The target is a DUF5640 domain-containing protein from Sphingobacteriaceae, or possibly one domain of it: MMKNYLQYIVISFFVIVFTSCKNPAEKNKIMGNWRSEDKKTGLKITAKEFTLDEGEDPIAESYFVKGDTIFTSYEGAQPYTKFAVKDLTDKSMTLVYPDSTTVTFVR

The starting binder is a nanobody (VHH): QVQLVESGGGMVQPGGSLRLSCAASGFTIREDGMYWVRRAPGKGPEWVSTITRFLGRTSYADSVEGRFTISRDNAKNTLYLQMNSLKPEDTALYYCAKTDYGSSGGEYDYWGQGTQVTVSS

Here is the predicted structure of the unmutated complex.
């Protein structure tokens, strides 16, 4: 009886992550090459790295996602930079920067 | 109209310090990438430092890293370059600059008139 509940909890977590967690900023949905609507910022998200490209020497940062928020780290260090994800679609997403500035990215 | 006005240059001895300022008007400084660029006598432009839009991440040419610090004051719409441990090789006309579309390197759309820094005994 308890063995089955534990197995369902583990499977349920994996299924939610892989099948359709609608509200979290899932890695598979945010990965890709994006450009800000004003064209001043490129954003590349891979499985492991998050890169804001505004010209000279863009730095790739490691990242993870928790809920609707992308957490990036400069060279693996804390404190993390936090970007809340809003209005995520296949072709658009809005990032809320730490100072509440919003930037809409498209592809 | 976009306008950039540099100031704060002068003569200093080797090992000295200077702080350059760049007063910006016609745009909001935090919303663009900003650059310091210098021209030494008889040489072309050399990129010195960058500060990125919004987050304000900074980068430096190898020749100045550890000695120079770029910063900005968004309330004053002003860019700064703190220059420490100055060397004769830092003698140059210093400009602040910006681009329109996030371009960098040698593609600066707007420049100031520059401020002279002279490092000599």
């Amino acid at each position: 009886m308890m063995k089955n509940y534990l197995q369902y909890i583990v499977i349920s977590f994996f299924v939610i992550v892989f099948t359709s967690c609608k509200n979290p900023a899932e890695k598979n949905k945010i990965m890709g090459n994006w450009r800000s609507e004003d064209k001043k910022t490129g954003l590349k998200i891979t499985a492991k790295e998050f890169t804001l490209d505004e010209g000279e020497d863009p730095i790739a940062e490691s990242y993870f996602v928790k809920g609707d928020t992308i957490f990036t780290s400069y060279e693996g260090a804390q404190p993390y930079t936090k970007f809340a994800v809003k209005d995520l679609t296949d072709k658009s997403m809005t990032l809320v920067y730490p100072d509440s500035t919003t930037v809409t990215f498209v592809r | 109209q976009v306008q950039l006005v540099e100031s704060g240059g002068g003569m200093v001895q080797p090992g000295g310090s200077l702080r350059l300022s760049c007063a910006a008007s016609g745009f909001t400084i935090r919303e663009d990438g900003m650059y310091w660029v210098r021209r030494a006598p008889g040489k072309g432009p050399e990129w010195v430092s960058t500060i990125t839009r919004f987050l304000g991440r900074t980068s430096y040419a190898d020749s100045v890293e550890g000695r120079f610090t770029i910063s900005r004051d968004n309330a004053k719409n002003t860019l700064y370059l703190q220059m420490n441990s100055l060397k004769p090789e830092d003698t140059a006309l210093y400009y602040c600059a910006k681009t329109d579309y996030g371009s960098s390197g040698g593609e600066y759309d707007y420049w100031g008139q520059g401020t002279q820094v002279t490092v000599s005994s």

The site combines an acidic stretch of the target (Asp53, Glu54, Gly55, Glu56, Asp57), a charged loop (Asp38, Lys39, Lys40) and a largely hydrophobic patch (Phe83, Tyr97, Pro98, Val103). The starting nanobody meets it mainly through Arg53, Phe54, Leu55 and Arg57 in CDR2, along with Arg30 and Asp32 in CDR1 and framework Trp47. Numbering runs sequentially along each chain and follows no antibody scheme.

All structures and outcomes here are computed, so read every effect on binding as a prediction, not a measurement. Each candidate is built from, and compared with, the best design so far, called the incumbent. Substitutions always refer to the binder.

## Candidate 1: position 55

With p.Leu55Ala, the design ranks far worse. Binder Leu55 rests against target Phe83, Tyr97 and Pro98, whereas the alanine variant cannot be placed reliably on the target. A methyl group is probably too small to cover this hydrophobic patch.

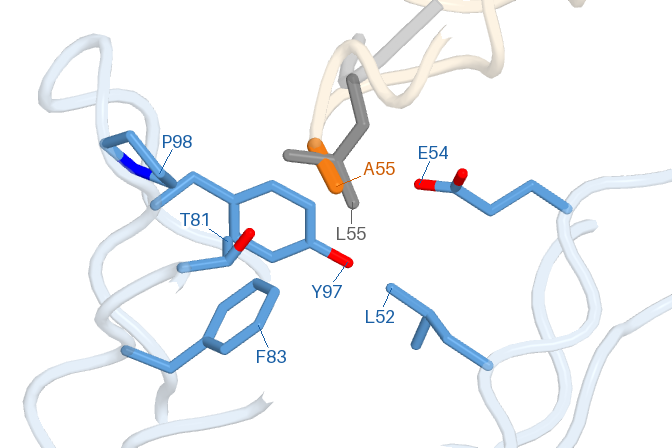
The p.Leu55Ala substitution, with the old side chain gray, the new one orange and target residues, including Phe83, Tyr97 and Pro98, blue. Only one of the repeated predictions is pictured each time, with dashes for its possible hydrogen bonds; the text counts only contacts that most of the models share.

## Candidate 2: position 101

The substitution p.Tyr101Gly leaves the ranking about level, and the incumbent stays. Tyrosine and glycine both only graze target Lys39 and Lys40, which suggests that this CDR3 ring contributes little here.

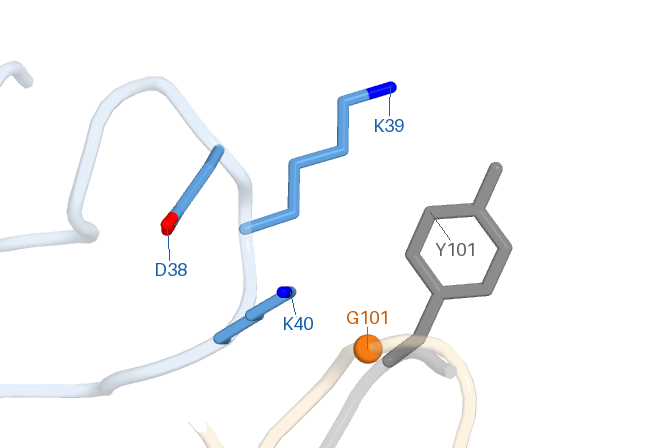
The p.Tyr101Gly substitution beside target Asp38, Lys39 and Lys40.

## Candidate 3: positions 55 and 105

Combining p.Leu55Ile with p.Gly105Glu ranks far worse. Binder Leu55 sits on the hydrophobic patch and Gly105 has no stable contact, but the variant gives no trustworthy complex for comparison. Either the altered branching or a new negative charge near the acidic stretch could be responsible, and this pair cannot separate them.

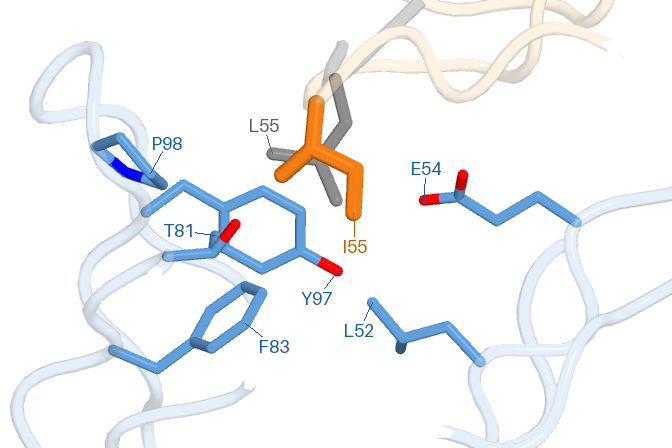
The p.Leu55Ile substitution near target Phe83, Tyr97 and Pro98.

## Candidate 4: position 50

The candidate carrying p.Thr50Lys ranks better and becomes the incumbent. Threonine hardly reaches target Glu56, while lysine lies against it and hydrogen-bonds to the backbone of target Gly55, Glu56 and Asp57. A long, positively charged donor plausibly suits the carbonyls of this acidic loop. Elsewhere, binder Arg57 gains packing against target Tyr74 and Thr81, and binder Thr58 adds a backbone hydrogen bond to that tyrosine.

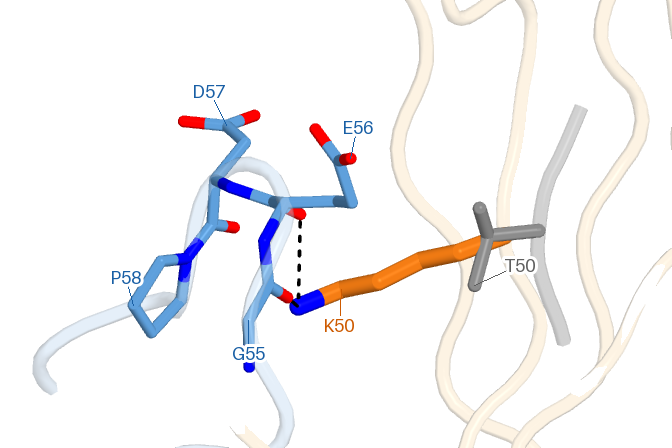
The p.Thr50Lys substitution beside target Gly55, Glu56, Asp57 and Pro58.

## Candidate 5: positions 55 and 57

Together, p.Leu55Trp and p.Arg57Tyr rank far worse. They replace both the leucine on the hydrophobic patch and the arginine that forms a salt bridge with target Glu61, and no reliable arrangement emerges. Crowding by tryptophan and loss of the charge pair are both possible causes.

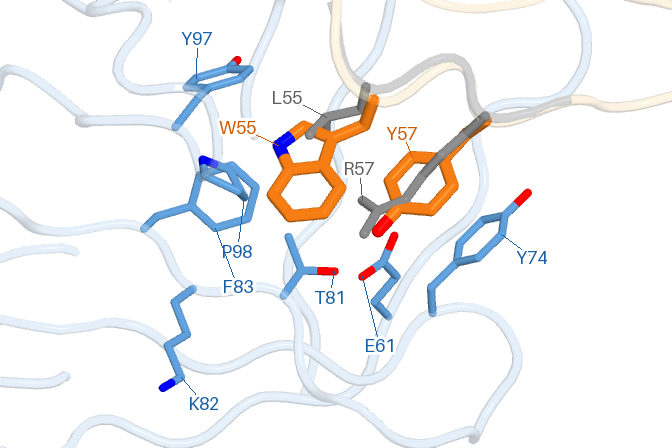
The p.Leu55Trp and p.Arg57Tyr variant laid onto the incumbent's pose, near target Glu61, Tyr74, Phe83 and Tyr97.

## Candidate 6: positions 55 and 103

Pairing p.Leu55Ile with p.Ser103Phe ranks better, and both are carried forward. Isoleucine keeps target Tyr97 and Pro98 but loses Phe83. Where serine only brushes target Arg35, phenylalanine packs against it and target Asp53. Binder Thr52 also gains contact with target Glu54, and binder Ser59 hydrogen-bonds to the backbone of target Asp57, although binder Arg57 stops packing against target Thr81.

The added aromatic surface may explain the gain, but it is not tested alone. Isoleucine is evidently tolerated in this background, which casts suspicion on the glutamate in candidate 3.

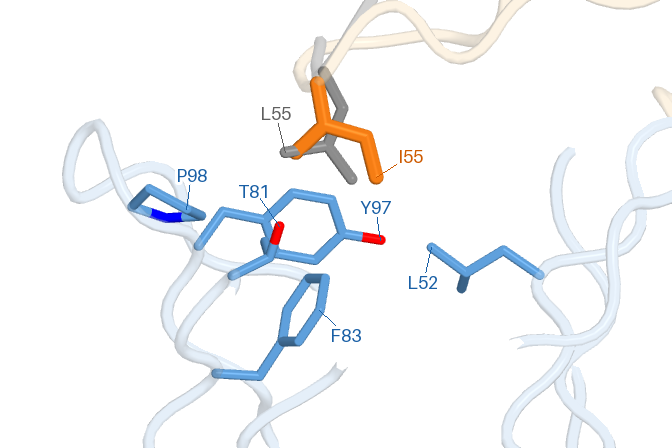
The p.Leu55Ile substitution among target Thr81, Phe83, Tyr97 and Pro98.

## Candidate 7: positions 57 and 105

With p.Arg57Met and p.Gly105Tyr, the candidate ranks far worse. Methionine touches target Ile59 and Glu61 but gives up arginine's salt bridge to Glu61, hydrogen bond to Thr81 and packing against Tyr74. The new tyrosine hydrogen-bonds to target Asp53 and lies along Gly55, Glu56 and Pro58. These additions may fail to repay the lost polar contacts, or may carry a cost of their own.

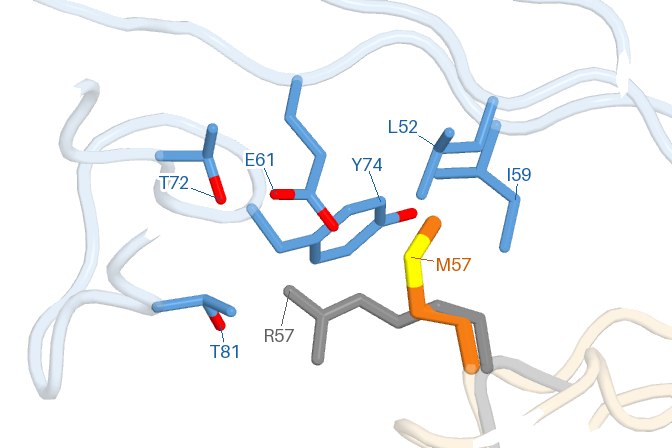
The p.Arg57Met substitution near target Ile59, Glu61, Tyr74 and Thr81.

## Candidate 8: positions 57 and 101

The combination of p.Arg57Phe and p.Tyr101Leu ranks far worse. Phenylalanine lies against target Leu52, Tyr74 and Thr81 but cannot make arginine's polar bonds. Leucine merely skims target Lys39, against which the tyrosine now rests, and binder Ser59 loses its hold on target Asp57. The missing arginine is again a suspect, though not an isolated one.

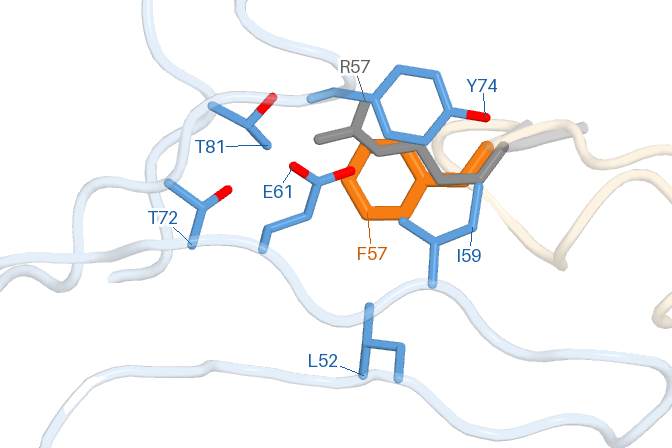
The p.Arg57Phe substitution near target Leu52, Glu61, Tyr74 and Thr81.

## Candidate 9: position 53

On its own, p.Arg53Tyr ranks far worse. Binder Arg53 forms a salt bridge with target Asp38, a hydrogen bond to Thr41 and a backbone hydrogen bond to Glu54. The tyrosine variant finds no dependable placement, suggesting that this network outweighs arginine's closeness to the like charge of target Lys40.

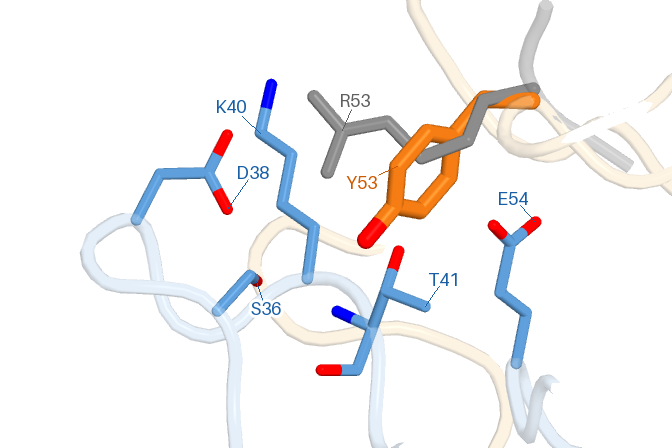
The p.Arg53Tyr variant laid onto the incumbent's pose, beside target Asp38, Lys40, Thr41 and Glu54.

## Candidate 10: position 50

The reversion p.Lys50Thr ranks far worse. The hydrogen bonds to the backbone of target Gly55, Glu56 and Asp57 disappear, as does the one from binder Ser59. This mirrors candidate 4 and supports the idea that threonine is too short to engage the loop.

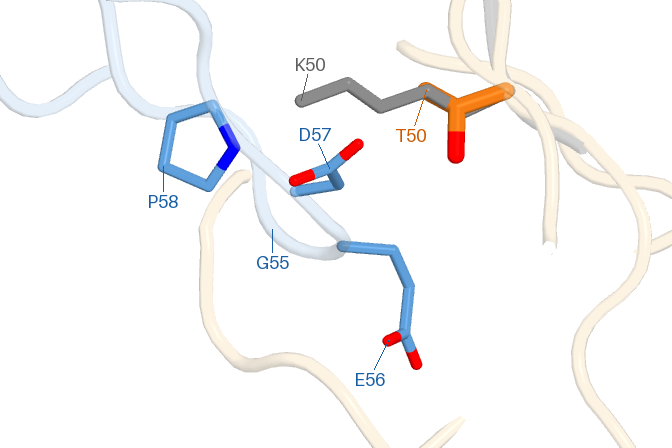
The p.Lys50Thr substitution beside target Gly55, Glu56 and Asp57.

## Candidate 11: positions 54 and 103

Introducing p.Phe54Trp with p.Phe103Glu makes the design rank far worse. In the incumbent, binder Phe54 covers target Tyr97, Thr101 and Val103, and binder Phe103 meets target Arg35 and Asp53. The variant's placement is too uncertain to interpret, but tryptophan may be too bulky, or glutamate may be repelled by the acidic stretch.

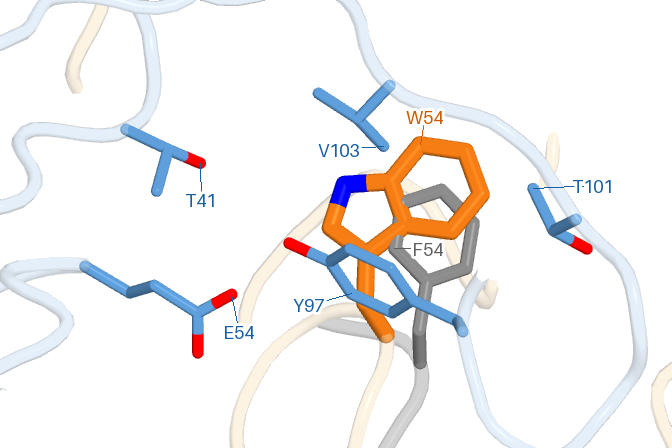
The p.Phe54Trp substitution near target Tyr97, Thr101 and Val103.

## Candidate 12: positions 30 and 35

In CDR1, p.Arg30Ser plus p.Tyr35His ranks far worse. Serine loses arginine's salt bridge to target Asp99 and hydrogen bond to target Thr101. Histidine keeps tyrosine's contact with target Glu56 but not its hydrogen bond to the backbone of target Glu54. Binder Ser59 loses its hydrogen bond too. Reduced reach at either substituted position could explain the drop.

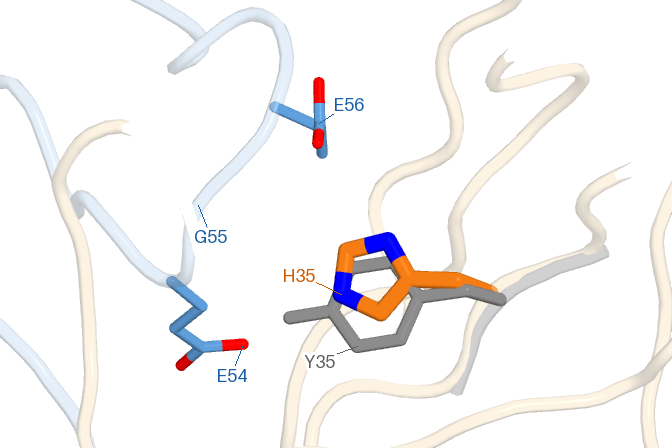
The p.Tyr35His substitution beside target Glu54, Gly55 and Glu56.

## Candidate 13: position 59

The single substitution p.Ser59Tyr ranks far worse. Tyrosine trades serine's contacts with target Asp57 for packing against target Ile59 and a hydrogen bond to target Glu61. Binder Tyr35 gains contacts with the acidic loop, while binder Lys50 and Thr52 lose some. The contacts alone do not explain so large a drop, though the ring may disturb the loop's fit.

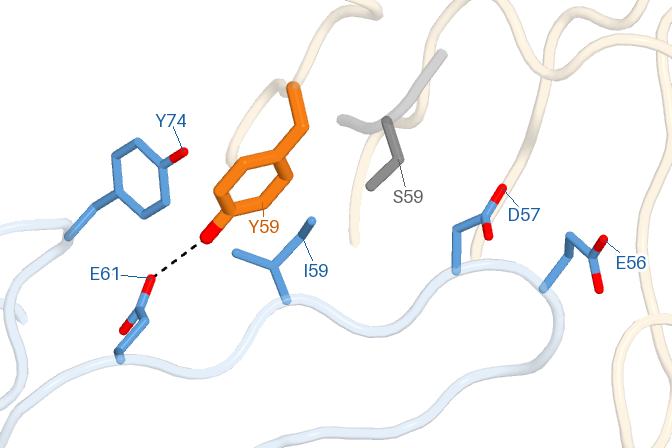
The p.Ser59Tyr substitution near target Asp57, Ile59 and Glu61.

## Candidate 14: positions 101 and 102

With p.Tyr101Asp and p.Gly102His, the design ranks better and takes over as incumbent. Aspartate keeps the contact with target Lys39, where a negative charge may help, although no salt bridge appears. Glycine's backbone hydrogen bonds with target Lys40 and Gly55 give way to histidine's bonds with the backbone of target Lys39 and Asp53. Histidine also nestles against target Lys40, Asp53 and Glu54, and binder Phe103 gains contact with target Lys39. Either substitution, or both, could supply the benefit.

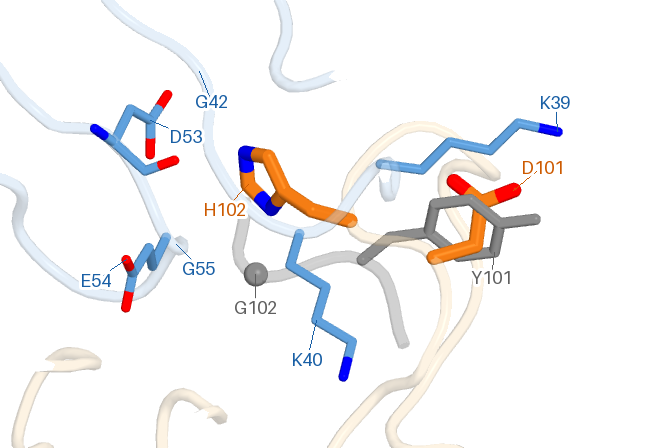
The p.Tyr101Asp and p.Gly102His substitutions among target Lys39, Lys40, Asp53 and Glu54.

## Candidate 15: positions 102 and 103

The pair p.His102Gly and p.Phe103Tyr ranks worse. Glycine loses histidine's bonds and only grazes target Lys39 and Lys40. Binder Phe103, which now lies against target Arg35, Lys39, Thr41 and Gly42, becomes a tyrosine that scarcely meets target Glu54 and Gly55. CDR3 appears to loosen at both positions.

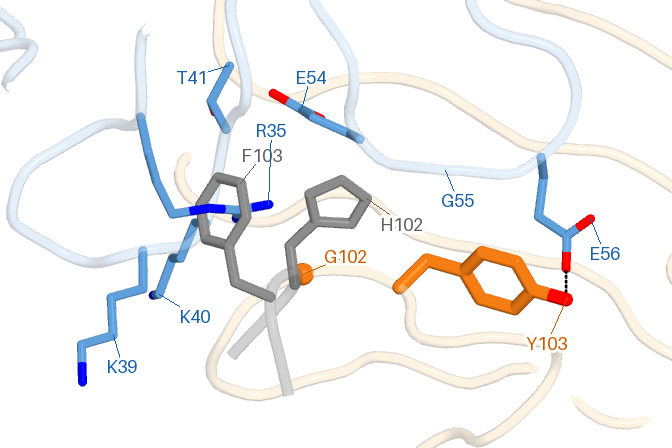
The p.His102Gly and p.Phe103Tyr substitutions near target Arg35, Lys39, Lys40 and Glu54.

## Candidate 16: positions 53 and 57

A candidate bearing p.Arg53Asn and p.Arg57Lys ranks far worse. The incumbent's arginines pair with target Asp38 and Glu61, and without them no convincing complex is modeled. Asparagine is short and neutral, while lysine keeps the charge but lacks arginine's broad hydrogen-bonding group, so either could be at fault.

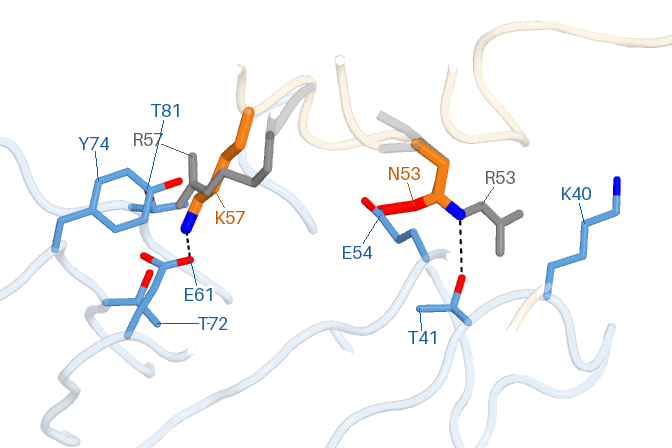
The p.Arg53Asn and p.Arg57Lys substitutions near target Thr41, Glu54, Glu61 and Thr81.

## The resulting design

The overall best is candidate 14, which carries p.Thr50Lys, p.Leu55Ile, p.Tyr101Asp, p.Gly102His and p.Ser103Phe. It ranks far better than the start, and its interface is predicted with confidence.

Its sequence is: QVQLVESGGGMVQPGGSLRLSCAASGFTIREDGMYWVRRAPGKGPEWVSKITRFIGRTSYADSVEGRFTISRDNAKNTLYLQMNSLKPEDTALYYCAKTDDHFSGGEYDYWGQGTQVTVSS

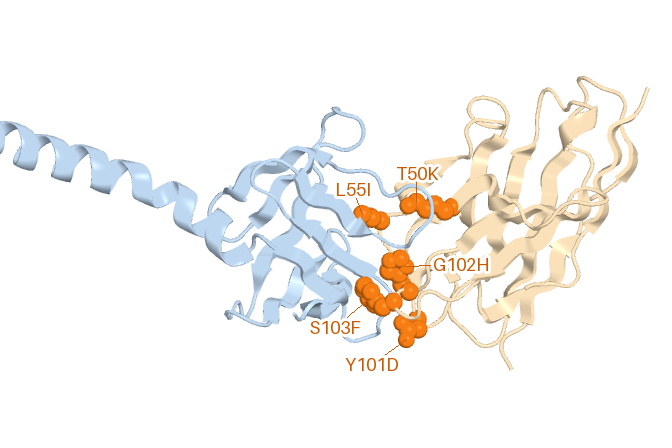
The whole final complex, with the target pale blue, the binder pale orange and side chains that differ from the start as orange spheres.

## What this target wants

The predictions favor an interface centered on the binder's CDR2. Single substitutions give the clearest evidence: long, positive Lys50 for the acidic loop's backbone, Arg53 for target Asp38 and Thr41, and small, polar Ser59 beside target Asp57. Binder position 55 suits a medium aliphatic side chain, either leucine or isoleucine, and in the final model Ile55 reaches target Phe83 as well as Tyr97 and Pro98.

Paired substitutions give less direct support for keeping binder Arg57 opposite target Glu61, binder Phe54 on the hydrophobic patch, and Arg30 and Tyr35 in CDR1. In CDR3, the favored combination is Asp101, His102 and Phe103, which sets an acid and two rings against the target surface around Lys39.

The predictions argue against shortening binder positions 50 or 55, placing tyrosine at 53 or 59 and, less certainly, putting tryptophan at 54 or 55 or enlarging Gly105. Extra packing alone appears insufficient, since candidates that gain it while giving up a salt bridge rank far worse.